The surface covered by this nanobody spans two helices and a neighboring strand of a type II toxin-antitoxin system RelE/ParE family toxin from Gemmatimonas sp., and it mixes hydrophobic side chains with charged ones. All structures and effects on binding described here are computed estimates, plausible but never measured.

Target sequence: MALIAEFHPEARAEFDAAMEYYELVRPRLGSAFLAEVQAATAYAQRLPQAGAPVSDDLRRTFIRRFPYYLLYATEATRIYILAVAHFRRRPGYWRSRSGA

Starting nanobody: EVQLVESGGGLVQPGGSLRLSCAASGFRFFMSDMSWVRQAPGKGLEWIGRISVLLTINYNPSLKSLVTISRDNSKNTLYLQMNSLRAEDTATYYCARDVYRYGSRRRYYIDYWGQGTTVTVSS

Predicted structure:
């Protein structure tokens, strides 16, 4: 059965900031970023174990064309996206989010 | 100027289906969360559901089996599909722009409403 996708509030904030930034850079670049995030989310929903392991409970999958990855946990009925993380962010900056 | 214009309302028989549309303009639709809300005659507002920018959907649990929310960002349009309609679904249906507030106790807040479209379910 398909897992639903849910985003941690801080992951949603990261996504919003990135999408807004890209839309300011060039028309339709923000919508292109949205489309690639949606594709990466769908991939993680379909194949949650295909993401690269980051820790015991967490995996990541890259967002095409943009220097971001989705960091997620797999739960019984959902994938829970903890971060929409820029490559330049320090690895592990999202650690406090895993208890939410 | 933000505008939300609902359409597709009308008279429908019990058990019937109806698809409502909401045409959005005056803002970047693809960057906004959107909600449907209804108000039956003589009753208060009842939230139907929300579709996020990321296409995650939250429904009012009491209506989940009756409705499907979708959006088409290329057309700046929000949709509400309603099936198996009953007399109690008679209401004015509103499209609404929903603002996500990171860090706020009240995470969602409707800041613009459409004028509504009326659905009447009657023999």
């Amino acid at each position: 059965m398909a897992l639903i996708a849910e985003f941690h509030p801080e992951a949603r904030a990261e996504f919003d900031a990135a999408m807004e930034y890209y839309e300011l850079v060039r028309p339709r670049l923000g919508s292109a970023f949205l489309a690639e995030v949606q594709a990466a989310t769908a991939y993680a929903q379909r194949l949650p174990q295909a993401g690269a392991p980051v820790s015991d409970d967490l995996r990541r999958t890259f967002i095409r064309r943009f220097p971001y990855y989705l960091l997620y946990a797999t739960e019984a009925t959902r994938i829970y996206i903890l971060a929409v993380a820029h490559f330049r962010r320090r690895p592990g900056y999202w650690r406090s989010r895993s208890g939410a | 100027e933000v505008q939300l214009v609902e359409s597709g309302g009308g008279l429908v028989q019990p058990g019937g289906s109806l698809r409502l549309s909401c045409a959005a303009s005056g803002f970047r639709f693809f960057m906004s969360d959107m909600s449907w809300v209804r108000q039956a005659p003589g009753k208060g507002l009842e939230w139907i559901g929300r579709i996020s920018v990321l296409l995650t959907i939250n429904y009012n649990p009491s209506l989940k089996s009756l409705v499907t929310i979708s959006r088409d960002n290329s057309k700046n349009t929000l949709y509400l599909q309603m099936n198996s309609l009953r007399a109690e679904d008679t209401a004015t249906y509103y499209c609404a722009r929903d603002v996500y507030r990171y860090g706020s106790r009240r995470r969602y807040y409707i800041d613009y409403w459409g004028q509504g479209t009326t659905v009447t379910v009657s023999s």

Numbering runs sequentially along each chain and follows no antibody scheme. In the binder's CDR1, F30 and M31 lie against target M19, while D33 forms a salt bridge with target R12. In CDR2, V53, L54, L55 and T56 together cover target F7, F15, M19, L34 and Q38. In CDR3, Y100, Y102 and R107 meet the helical stretch from target P9 to A13. This design is the initial running best, and each variant is built on the running best and compared with it.

Once Y102L is introduced, the predicted interaction is essentially unaltered. The CDR3 tyrosine rests on target P9, E10 and A13 and hydrogen bonds to E10. Leucine keeps the packing without the hydrogen bond, which suggests that the bond contributes little. Y102 stays.

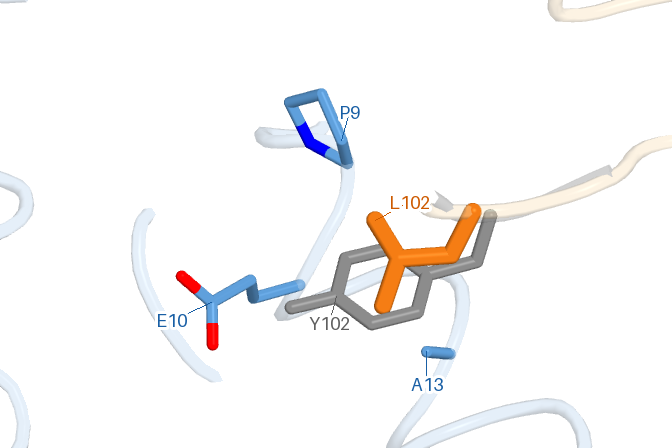
Y102L is shown beside target P9, E10 and A13, with the old side chain gray, the new one orange and the target's residues blue. In every panel, a dashed line is a polar contact in that particular model; the text counts only contacts that most of the models share.

With F30H, the nanobody is expected to bind much like the running best. In CDR1, phenylalanine contacts target M19 and S31, whereas histidine lies against target E23 and hydrogen bonds to it. Other contacts appear, including a salt bridge from binder R28 to target E20. Gains and losses may cancel, and F30 is retained.

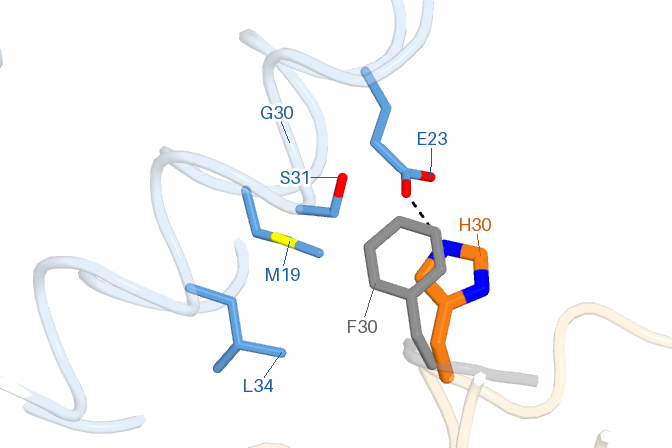
F30H is shown with target M19, E23, G30, S31 and L34.

The computed effect of Y100K on binding is neutral. The CDR3 tyrosine leans on target R12. Lysine forms salt bridges with target D16 and E20, but also brings its positive charge close to R12, and binder R107 loses contact with target P9. Repulsion may offset the new attractions, and the substitution is set aside.

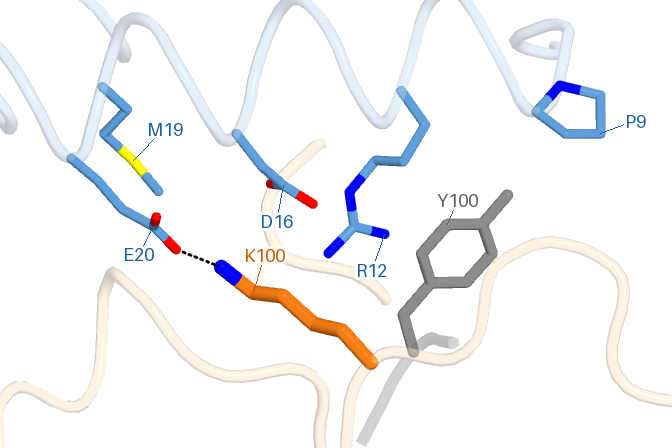
Y100K is shown near target R12, D16 and E20.

R28K has a positive effect on predicted binding. The CDR1 arginine only grazes target E23, while lysine settles against it and forms a salt bridge. Both residues are positive, so the gain probably comes from how the shorter side chain places its charge. This variant becomes the running best.

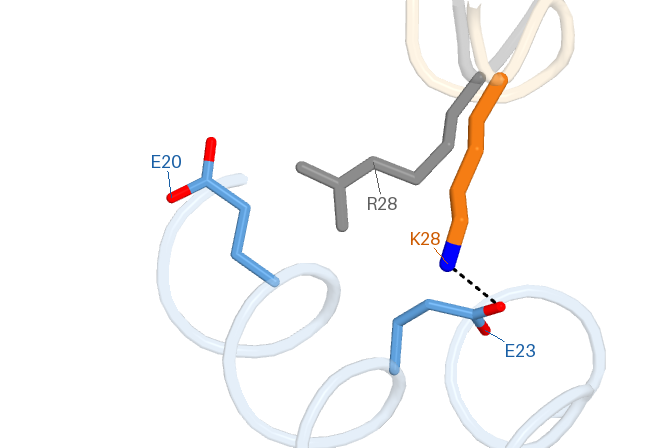
R28K is shown beside target E20 and E23.

Once L54I, L55G and Y102F are introduced together, the modelled interaction weakens. I54 preserves packing on target F7 and F15 and adds a backbone hydrogen bond to target Q38, and F102 keeps the tyrosine's packing. However, G55 gives up leucine's contact with Q38, and binder T56 leaves target F7. Glycine may loosen CDR2, but no single substitution can be blamed, and none is kept.

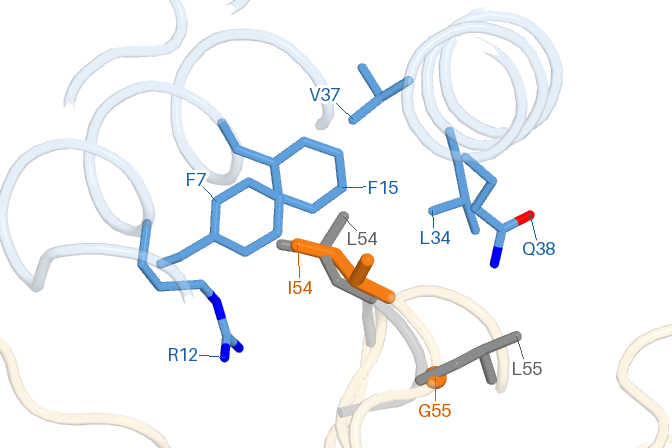
L54I and L55G are shown with target F7, F15, L34 and Q38.

With M31L, the nanobody is predicted to bind more loosely. The CDR1 methionine reaches target M19 and E20, but leucine reaches only M19. Binder K28 and F30 also lose their packing on target E23 and G30, respectively. A branched side chain seems to fit this helix less well, so M31 stays.

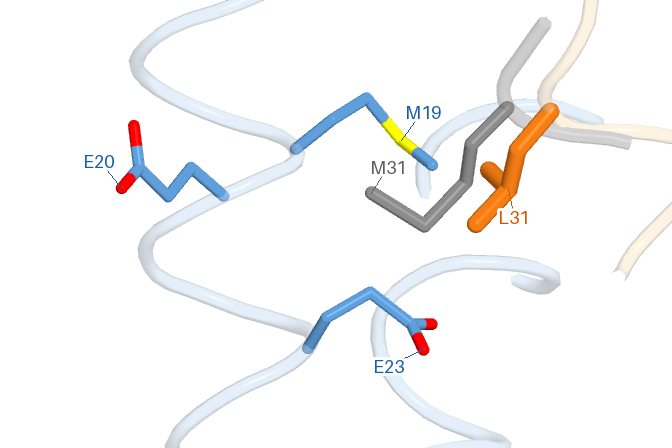
M31L is shown against target M19, E20 and E23.

The computed effect of S52Y on binding is detrimental. At this CDR2 position, serine and tyrosine alike merely brush target R12. The surrounding loop adjusts, gaining contacts with target A5, V37 and Q38 while binder T56 loses target F7. These contacts do not clearly explain the decline, and the variant is dropped.

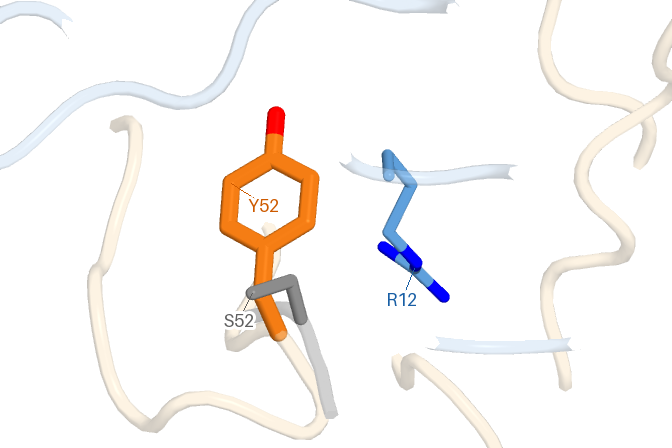
S52Y is shown next to target R12.

D33Y has a strongly negative effect on predicted binding. The CDR1 aspartate pairs with target R12, whereas tyrosine hydrogen bonds to target D16, and binder T56 again loses target F7. A bulky neutral ring appears to be a poor replacement for a compact charge facing arginine. D33 remains.

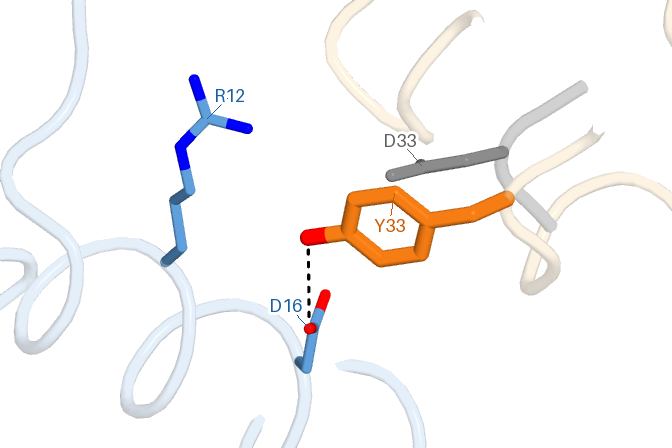
D33Y is shown with target R12 and D16.

Once V53S, L54V and T56L are introduced into CDR2, the modelled interaction weakens greatly. V53 packs against target F15, M19 and L34, which serine only skims. V54 still meets target F7 and F15, and L56 adds target A5 to its contact with F7. A hydroxyl facing a hydrophobic patch may be costly, although the variant does not isolate that change. The set is discarded.

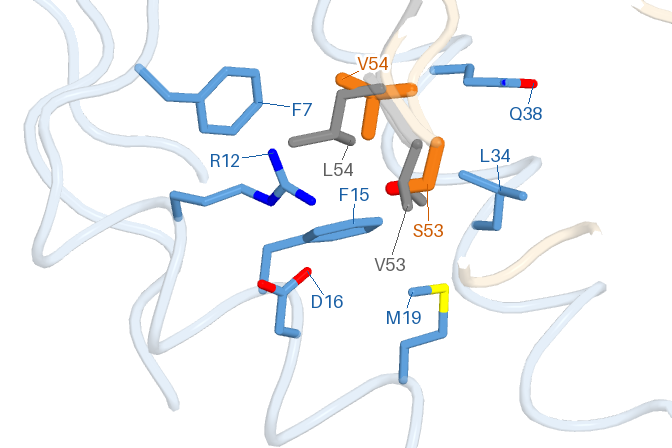
V53S and L54V are shown among target F7, F15, M19 and L34.

With Y102F alone, the nanobody is expected to bind about as tightly as the running best. Either ring covers target P9, E10 and A13, so the hydroxyl seems dispensable. This also suggests that the earlier decline with L54I, L55G and Y102F arises in CDR2. The running best keeps Y102.

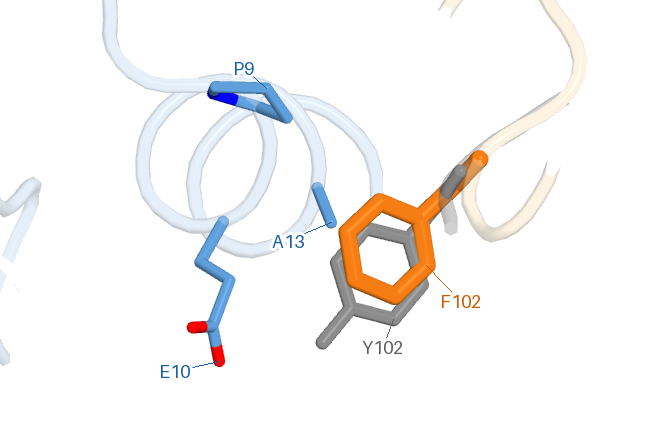
Y102F is shown against target P9, E10 and A13.

The computed effect of V53P on binding is favorable. Valine's packing on target F15, M19 and L34 gives way to glancing contacts with target R12, F15, L34 and Q38, so contacts do not explain the gain. Proline restricts the backbone and, unlike serine, has a nonpolar side chain, so it may hold CDR2 in a suitable shape beside this patch. P53 joins K28 in the running best.

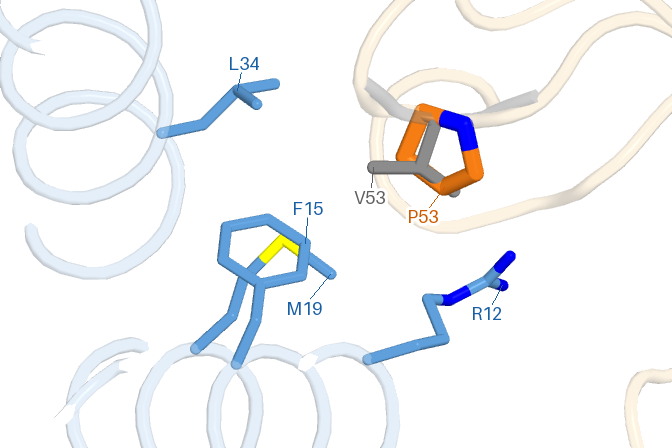
V53P is shown with target R12, F15, M19 and L34.

R107P has a neutral effect on predicted binding. In the running best, this CDR3 arginine scarcely reaches target P9, and proline makes no lasting contact with the target. There is apparently little to lose here, and R107 is left in place.

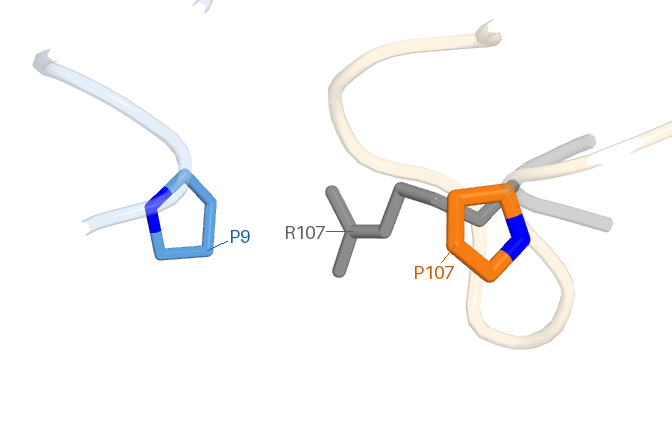
R107P is shown near target P9.

Once M31I is introduced, the modelled interaction weakens sharply. Methionine now spans target M19, E20 and E23, while isoleucine holds only M19. As with leucine, binder K28 and F30 lose their packing on target E23 and G30. Both results point to a need for methionine's long, flexible chain, which is retained.

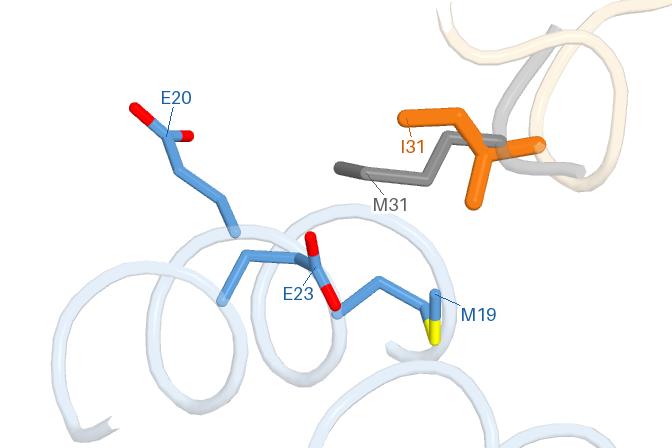
M31I is shown against target M19, E20 and E23.

With S32Y, S52W and T56I together, the nanobody is predicted to bind more tightly. Position 32 in CDR1 has no stable target contact before or after. W52 packs against target F7 and R12, which the earlier tyrosine does not achieve, and I56 keeps threonine's contact with F7. Binder P53 and L54 gain packing on target L34, and L54 on target Q38 as well. CDR2 seems better seated, but the credit belongs to the group, and all three enter the running best.

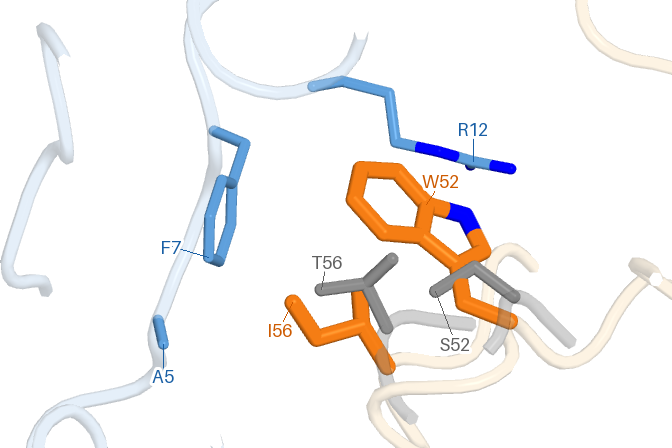
S52W and T56I are shown with target A5, F7 and R12.

The computed effect of D33I on binding is severely detrimental. Isoleucine has no charge with which to replace aspartate's salt bridge to target R12. That loss is a plausible cause, but the variant cannot be placed reliably on the target, so its contacts are unknown. D33 stays.

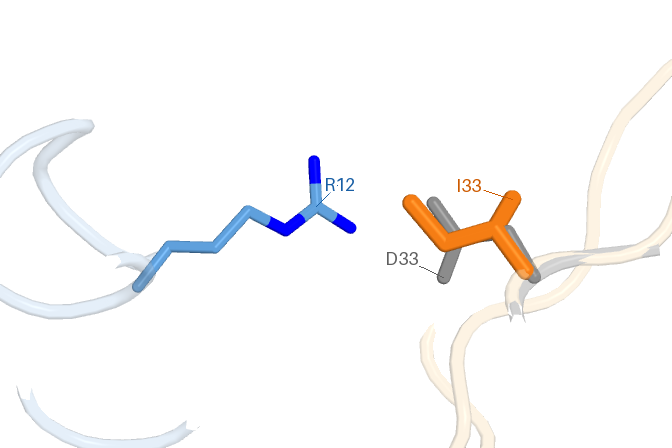
D33I is shown beside target R12.

D33E has a strongly negative effect on predicted binding. Glutamate keeps the salt bridge to target R12 and even packs against it, so the contacts alone do not account for the drop. Its extra methylene may force an awkward geometry, implying that length matters here as well as charge. Aspartate is retained.

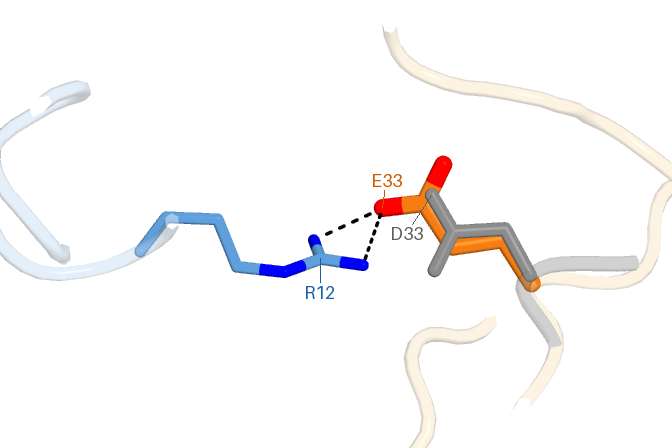
D33E is shown beside target R12.

Once Y102L is introduced into the current running best, the predicted interaction persists much as before. Leucine covers target P9, E10 and A13 just as tyrosine does, and binder Y100 gains packing on P9. An aromatic ring again seems unnecessary at position 102, and the substitution is not adopted.

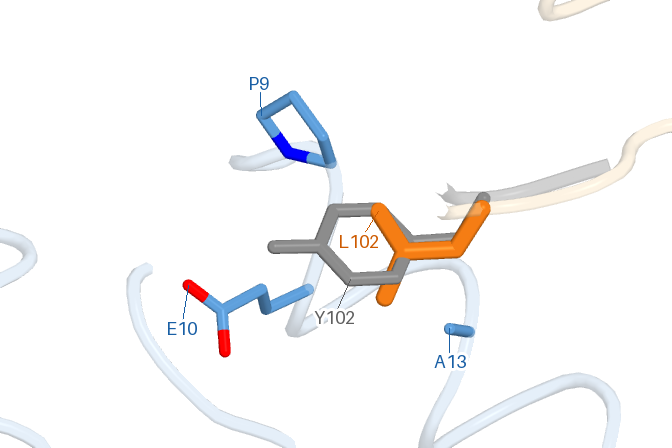
Y102L is shown with target P9, E10 and A13.

The best design overall carries R28K, S32Y, S52W, V53P and T56I. It is predicted to bind far better than the starting nanobody, and its interface is modelled with confidence.

Final nanobody: EVQLVESGGGLVQPGGSLRLSCAASGFKFFMYDMSWVRQAPGKGLEWIGRIWPLLIINYNPSLKSLVTISRDNSKNTLYLQMNSLRAEDTATYYCARDVYRYGSRRRYYIDYWGQGTTVTVSS

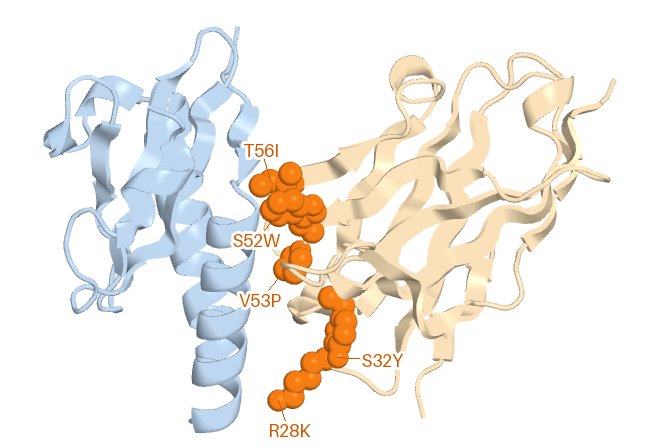
The whole final complex is shown with the target pale blue, the binder pale orange and the side chains that differ from the start as orange spheres.

Against this target, the predictions favor a CDR1 closely matched to the helix bearing target R12, M19, E20 and E23. That means a short acidic aspartate at binder position 33 facing R12, an unbranched methionine at 31 lying along the helix, and lysine at 28 pairing with E23. Binder F30 packs between the helices, although histidine does about as well in the starting design.

Over the hydrophobic patch of target F7, F15, L34 and V37, they favor a largely nonpolar CDR2, with proline at 53, leucine at 54, and tryptophan at 52 and isoleucine at 56, the last two supported only in combination with binder Y32. CDR3 is more permissive: tyrosine, phenylalanine or leucine serves at 102, and the substitutions tried at 100 and 107 make little difference. The changes to avoid are branching at 31, lengthening or neutralizing the acid at 33, tyrosine alone at 52 and, on the less certain evidence of combined substitutions, serine or glycine in place of the nonpolar residues of CDR2.